Researcher: The target is SsgA, a sporulation and cell division protein from Streptomyces: MARLTVDDGEVVVRLSGPEMLLAHRRRVRVPLAQVRSASVEPDWWRVLRGEPHHGHWLPDRFCVGAWEYPGGRDFVAVHEHGPVVLVDLARSAPFARLAVSDDDAEAAVQAIRRTL

The starting nanobody, numbered sequentially along its chain, is: EVQLVESGGGLVQPGGSLRLSCAASGFNLVFYNTYWVRQAPGKGLEWVSEIIRMGSITKYPQSVRGRFTISRDNAKNTLYLQMNSLRPEDTAVYYCAKNPDPGAPSPGNLEDLVRGQGTLVTVSS

Modeller: All the structures and binding effects here come from computation rather than measurement.

Researcher: Is the binder expected to keep, gain or lose binding with lysine in place of its Tyr32?

Modeller: Likely to keep it. This CDR1 tyrosine only grazes target Glu51, whereas lysine forms a salt bridge with it. Binder Pro102 loses its contact with target Gly50, perhaps offsetting that. The starting design remains the current lead.

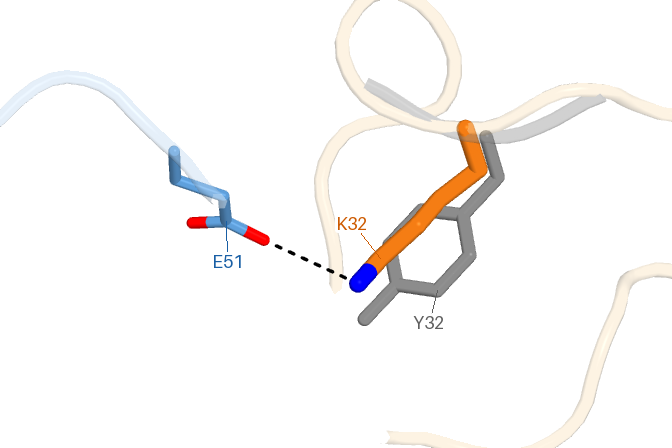
Lysine (orange) in place of binder Tyr32 (gray), with target Glu51 (blue). Each close-up shows one of several predicted models, with close polar atoms joined by dashes; the text goes by what most predictions agree on, which may be fewer bonds.

Researcher: What does tryptophan in place of binder Arg53 do to affinity?

Modeller: Lowers it, as modelled. This CDR2 arginine lies against target Leu48 and hydrogen-bonds to its backbone. The variant has no reliable pose, so a poor fit for the rigid ring is only a guess.

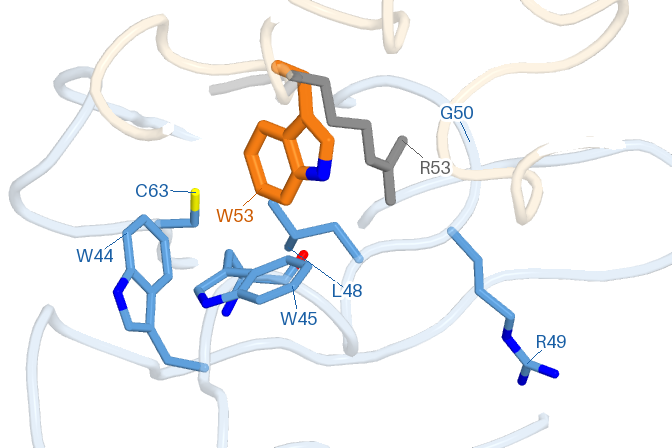
Tryptophan in place of binder Arg53, overlaid on the earlier pose, with target Trp45, Leu48 and Gly50.

Researcher: Are valine in place of binder Ile57 and arginine in place of Lys59 a gain or a loss?

Modeller: A predicted wash. In CDR2, Ile57 rests on target Trp45, and Lys59 sits near the like-charged target Arg46. Arginine keeps that charge, but neither new side chain can be placed with confidence.

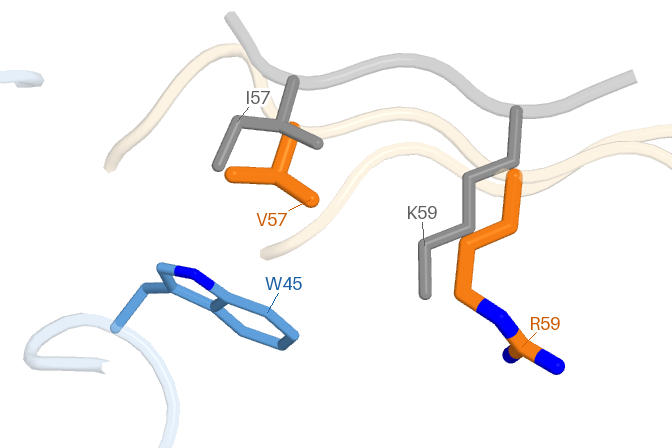
Valine and arginine in place of binder Ile57 and Lys59, with target Trp45.

Researcher: Is binding worse or better with valine in place of binder Ile52 and alanine in place of Gly55?

Modeller: Far better, by prediction, and both CDR2 changes enter the current lead. Valine keeps isoleucine's contact with target Trp45. Glycine brushes target Pro59 and Asp60, while alanine brushes Trp44, Trp45 and Asp60. Binder Val30 and Met54 now reach target Pro59. The loop may settle more snugly, though this design cannot separate the two changes.

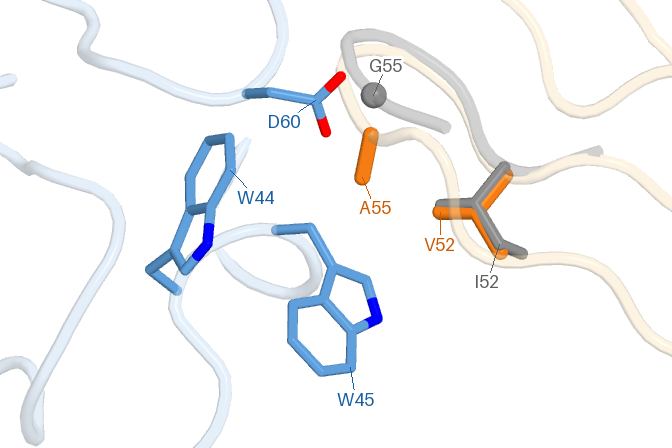
Valine and alanine in place of binder Ile52 and Gly55, with target Trp44, Trp45 and Asp60.

Researcher: Should threonine in place of binder Pro102 keep, gain or lose binding?

Modeller: It is expected to keep it. The CDR3 proline lies against target Gly50 and Glu51. Threonine trades the Glu51 contact for a hydrogen bond to Gly50's backbone, apparently an even exchange, and proline stays.

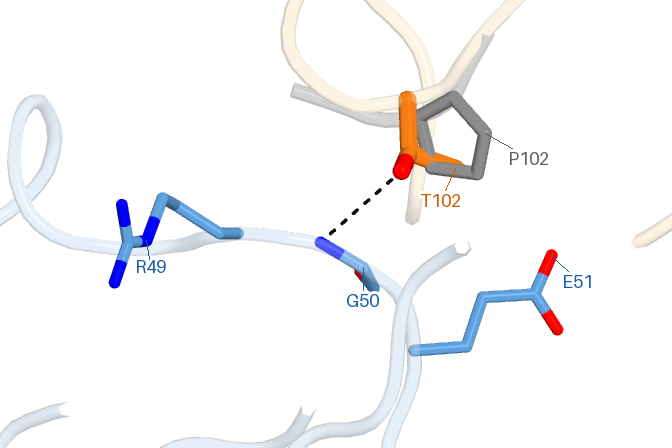
Threonine in place of binder Pro102, with target Arg49, Gly50 and Glu51.

Researcher: Tell me what leucine in place of binder Met54 and glutamate in place of Pro100 do to affinity.

Modeller: They lower predicted affinity. Leucine keeps methionine's contacts with target Leu48, Trp57 and Trp67 and its backbone bond with Asp60, but misses Pro59. Position 100, in CDR3, has no steady contact either way. Poorer packing or a looser loop could be responsible.

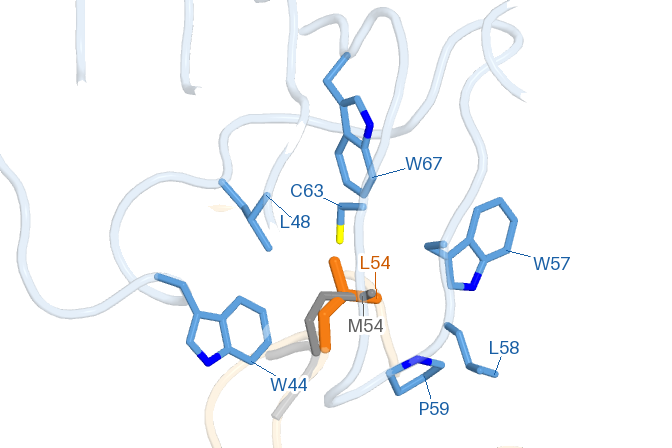
Leucine in place of binder Met54, with target Leu48, Trp57, Pro59 and Trp67.

Researcher: Is threonine in place of binder Asn28 a gain or a loss?

Modeller: Neither, as computed. This CDR1 asparagine only skims target Trp57, and threonine makes no lasting contact, so little seems at stake. Asparagine stays.

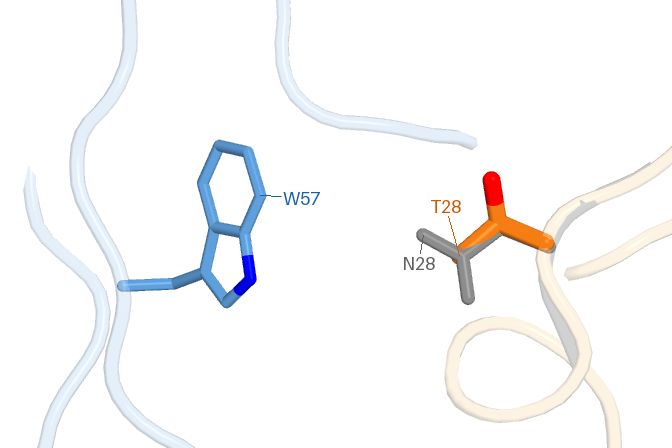
Threonine in place of binder Asn28, with target Trp57.

Researcher: Is binding worse or better with lysine in place of binder Ser56 and histidine in place of Pro102?

Modeller: Worse, by prediction. Ser56, in CDR2, hydrogen-bonds to target Asp60 through both backbone and side chain. Lysine leans on Asp60 but keeps only the backbone bond. Histidine retains proline's contacts and adds a hydrogen bond to target Glu51. The missing hydroxyl may matter, but neither change is isolated.

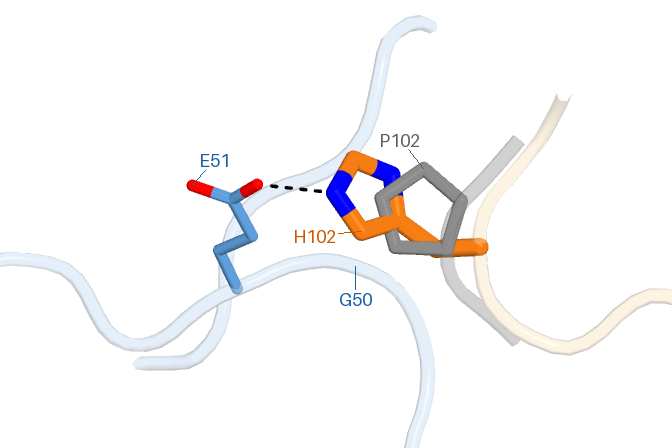
Histidine in place of binder Pro102, with target Gly50 and Glu51.

Researcher: With leucine in place of binder Ser56 and phenylalanine in place of Pro102, is binding kept, gained or lost?

Modeller: Some is expected to be lost. Leucine touches target Asp60 and keeps the backbone bond, but its side chain cannot hydrogen-bond. Phenylalanine covers target Gly50 and Glu51, as proline does. The hydroxyl is again a suspect, as is a bulky ring at 102.

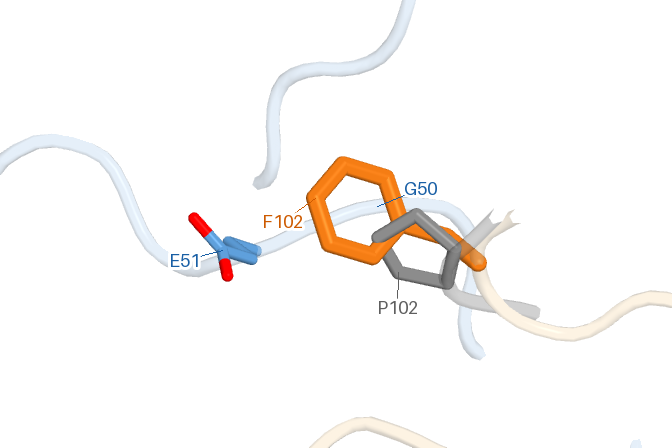
Phenylalanine in place of binder Pro102, with target Gly50 and Glu51.

Researcher: What do tyrosine in place of binder Phe31 and serine in place of Ala55 do to affinity?

Modeller: They lower it sharply, as modelled. Either CDR1 ring sits against target Glu51, Pro52 and Trp57. Serine presses on target Trp44, which alanine only brushes, and binder Val30 and Met54 lose target Pro59. Either added hydroxyl might disturb a close fit.

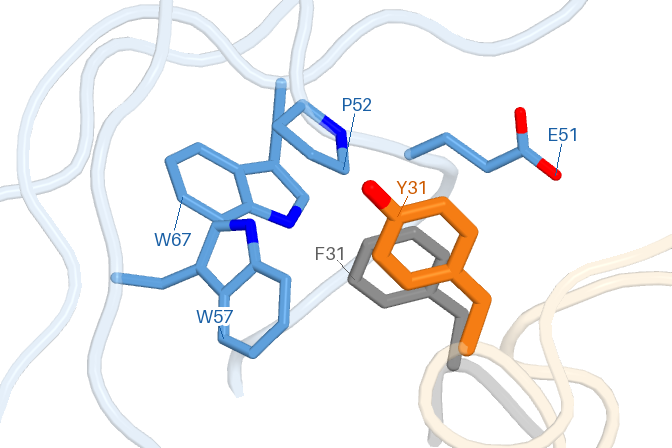
Tyrosine in place of binder Phe31, with target Glu51, Pro52, Trp57 and Trp67.

Researcher: Is tyrosine in place of binder Ala55 a gain or a loss?

Modeller: A large predicted loss. Alanine sits beside target Trp44, Trp45 and Asp60, probably with little room for a ring, although the variant gives no dependable pose to confirm that.

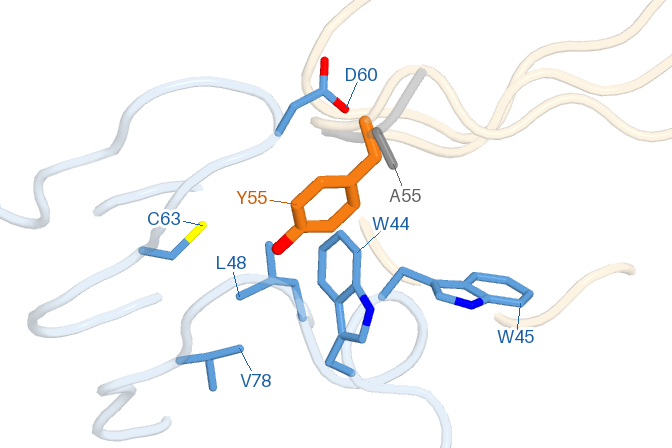
Tyrosine in place of binder Ala55, with target Trp44, Trp45 and Asp60.

Researcher: Is binding worse or better with tryptophan in place of binder Ile57?

Modeller: Far worse, as computed. Both side chains meet target Trp45, but binder Val30 loses target Pro59. The larger residue may nudge the binder out of position.

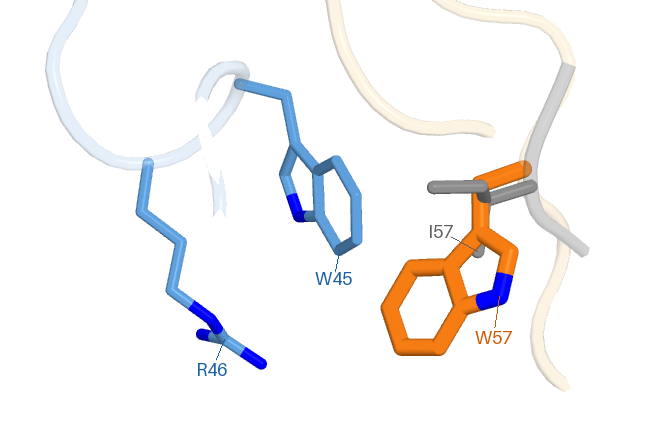
Tryptophan in place of binder Ile57, with target Trp45 and Arg46.

Researcher: Should lysine in place of binder Arg53 keep, gain or lose binding?

Modeller: It is expected to gain, and joins the current lead. Both residues lie against target Leu48, but arginine here bonds to the backbone of target Gly50, and lysine to that of Leu48. Binder Met54 also gains target Trp44 and Cys63, suggesting that the slimmer lysine lets its neighbour sit deeper.

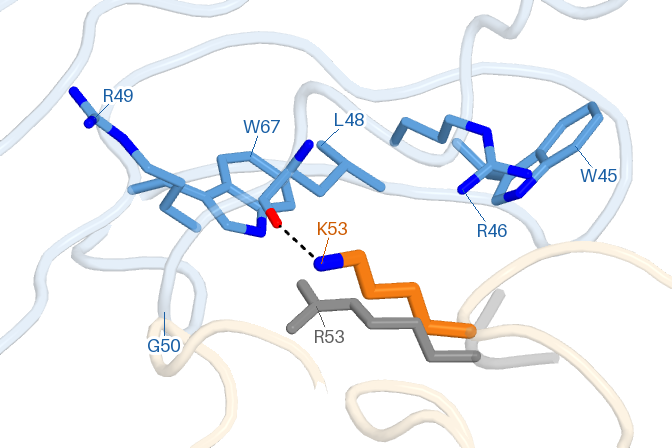
Lysine in place of binder Arg53, with target Leu48 and Gly50.

Researcher: What does isoleucine back in place of binder Val52 do to affinity?

Modeller: Lowers it, by prediction. Both touch target Trp45, so the contacts don't explain the difference. This single change does show that valine is favored in its own right in the current lead.

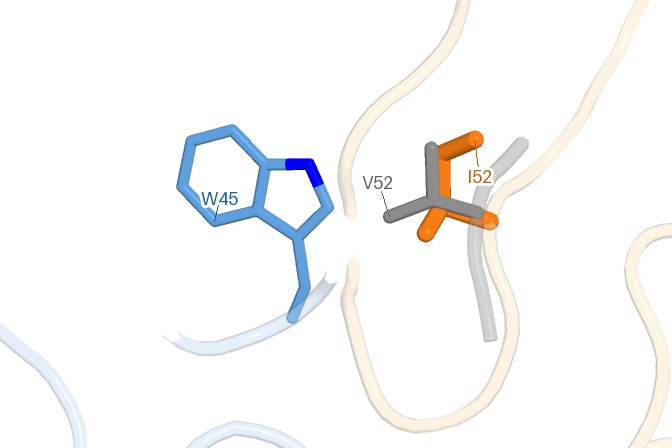
Isoleucine in place of binder Val52, with target Trp45.

Researcher: Is proline in place of binder Ser56 a gain or a loss?

Modeller: A large modelled loss. Proline touches target Asp60 but, lacking both a hydroxyl and a backbone NH, forfeits both hydrogen bonds, which is the likely cause. Binder Met54 also loses target Cys63, though binder Ala55 gains target Trp45.

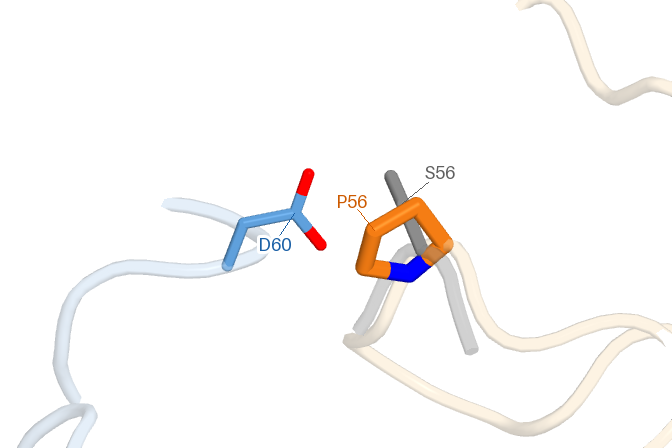
Proline in place of binder Ser56, with target Asp60.

Researcher: Is binding worse or better with aspartate in place of binder Ile57?

Modeller: About the same, as computed. A hydrogen bond to target Trp45 replaces isoleucine's packing, and binder Lys53 and Ala55 close in on that ring, which may compensate. Isoleucine stays.

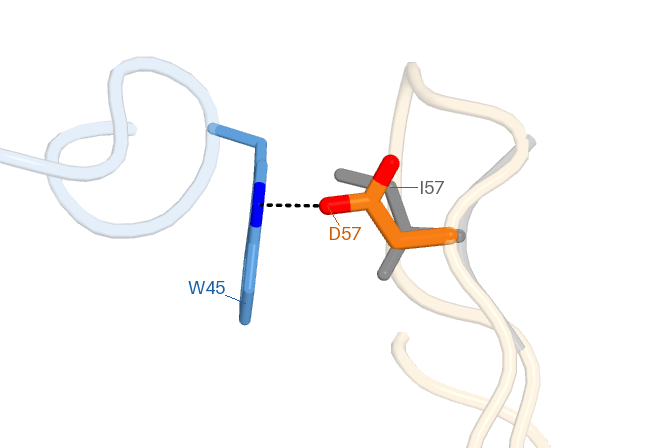
Aspartate in place of binder Ile57, with target Trp45.

Researcher: Is asparagine in place of binder Pro105 expected to keep, gain or lose binding?

Modeller: Likely to gain, and it enters the current lead. This CDR3 proline has no steady contact, whereas asparagine rests against target Arg46 and hydrogen-bonds to its backbone, plausibly adding an anchor. Binder Ala55 also settles onto target Trp45.

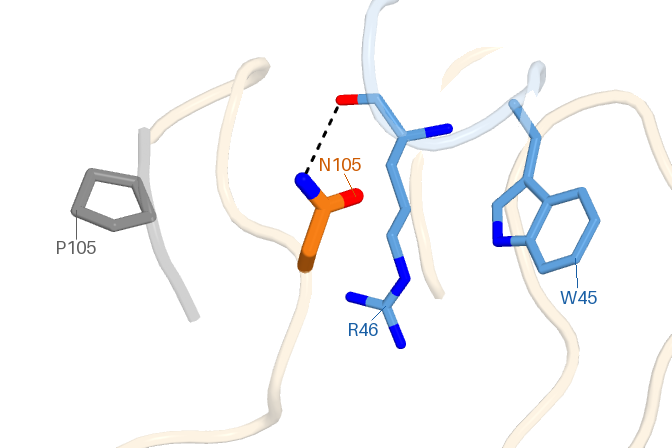
Asparagine in place of binder Pro105, with the earlier binder overlaid on the new pose beside target Trp45 and Arg46.

Researcher: Which design is best overall?

Modeller: The one with Val52, Lys53, Ala55 and Asn105, predicted to bind far better than the start: EVQLVESGGGLVQPGGSLRLSCAASGFNLVFYNTYWVRQAPGKGLEWVSEIVKMASITKYPQSVRGRFTISRDNAKNTLYLQMNSLRPEDTAVYYCAKNPDPGANSPGNLEDLVRGQGTLVTVSS

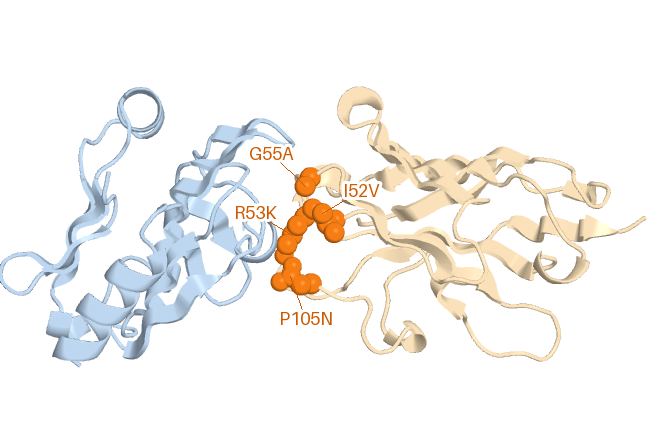
The final complex, with the target pale blue, the binder pale orange and the side chains that differ from the start as orange spheres.

Researcher: What does this target want from a binder?

Modeller: The predictions favor a close-fitting CDR2 against the target's tryptophan-rich surface. That means valine at 52 and a small alanine at 55 against target Trp45, lysine at 53 bonding to target Leu48's backbone, and flexible methionine at 54 among target Trp44, Leu48, Trp57 and Cys63. Serine at 56 supplies two hydrogen bonds to target Asp60. Around this core, binder Phe31 covers target Glu51, Pro52 and Trp57, and polar Asn105 reaches target Arg46's backbone.

The binder tolerates threonine at 28 or 102, lysine at 32 and aspartate at 57, without predicted benefit. The predictions disfavor large aromatic residues at 53, 55 and 57, isoleucine at 52 and proline at 56.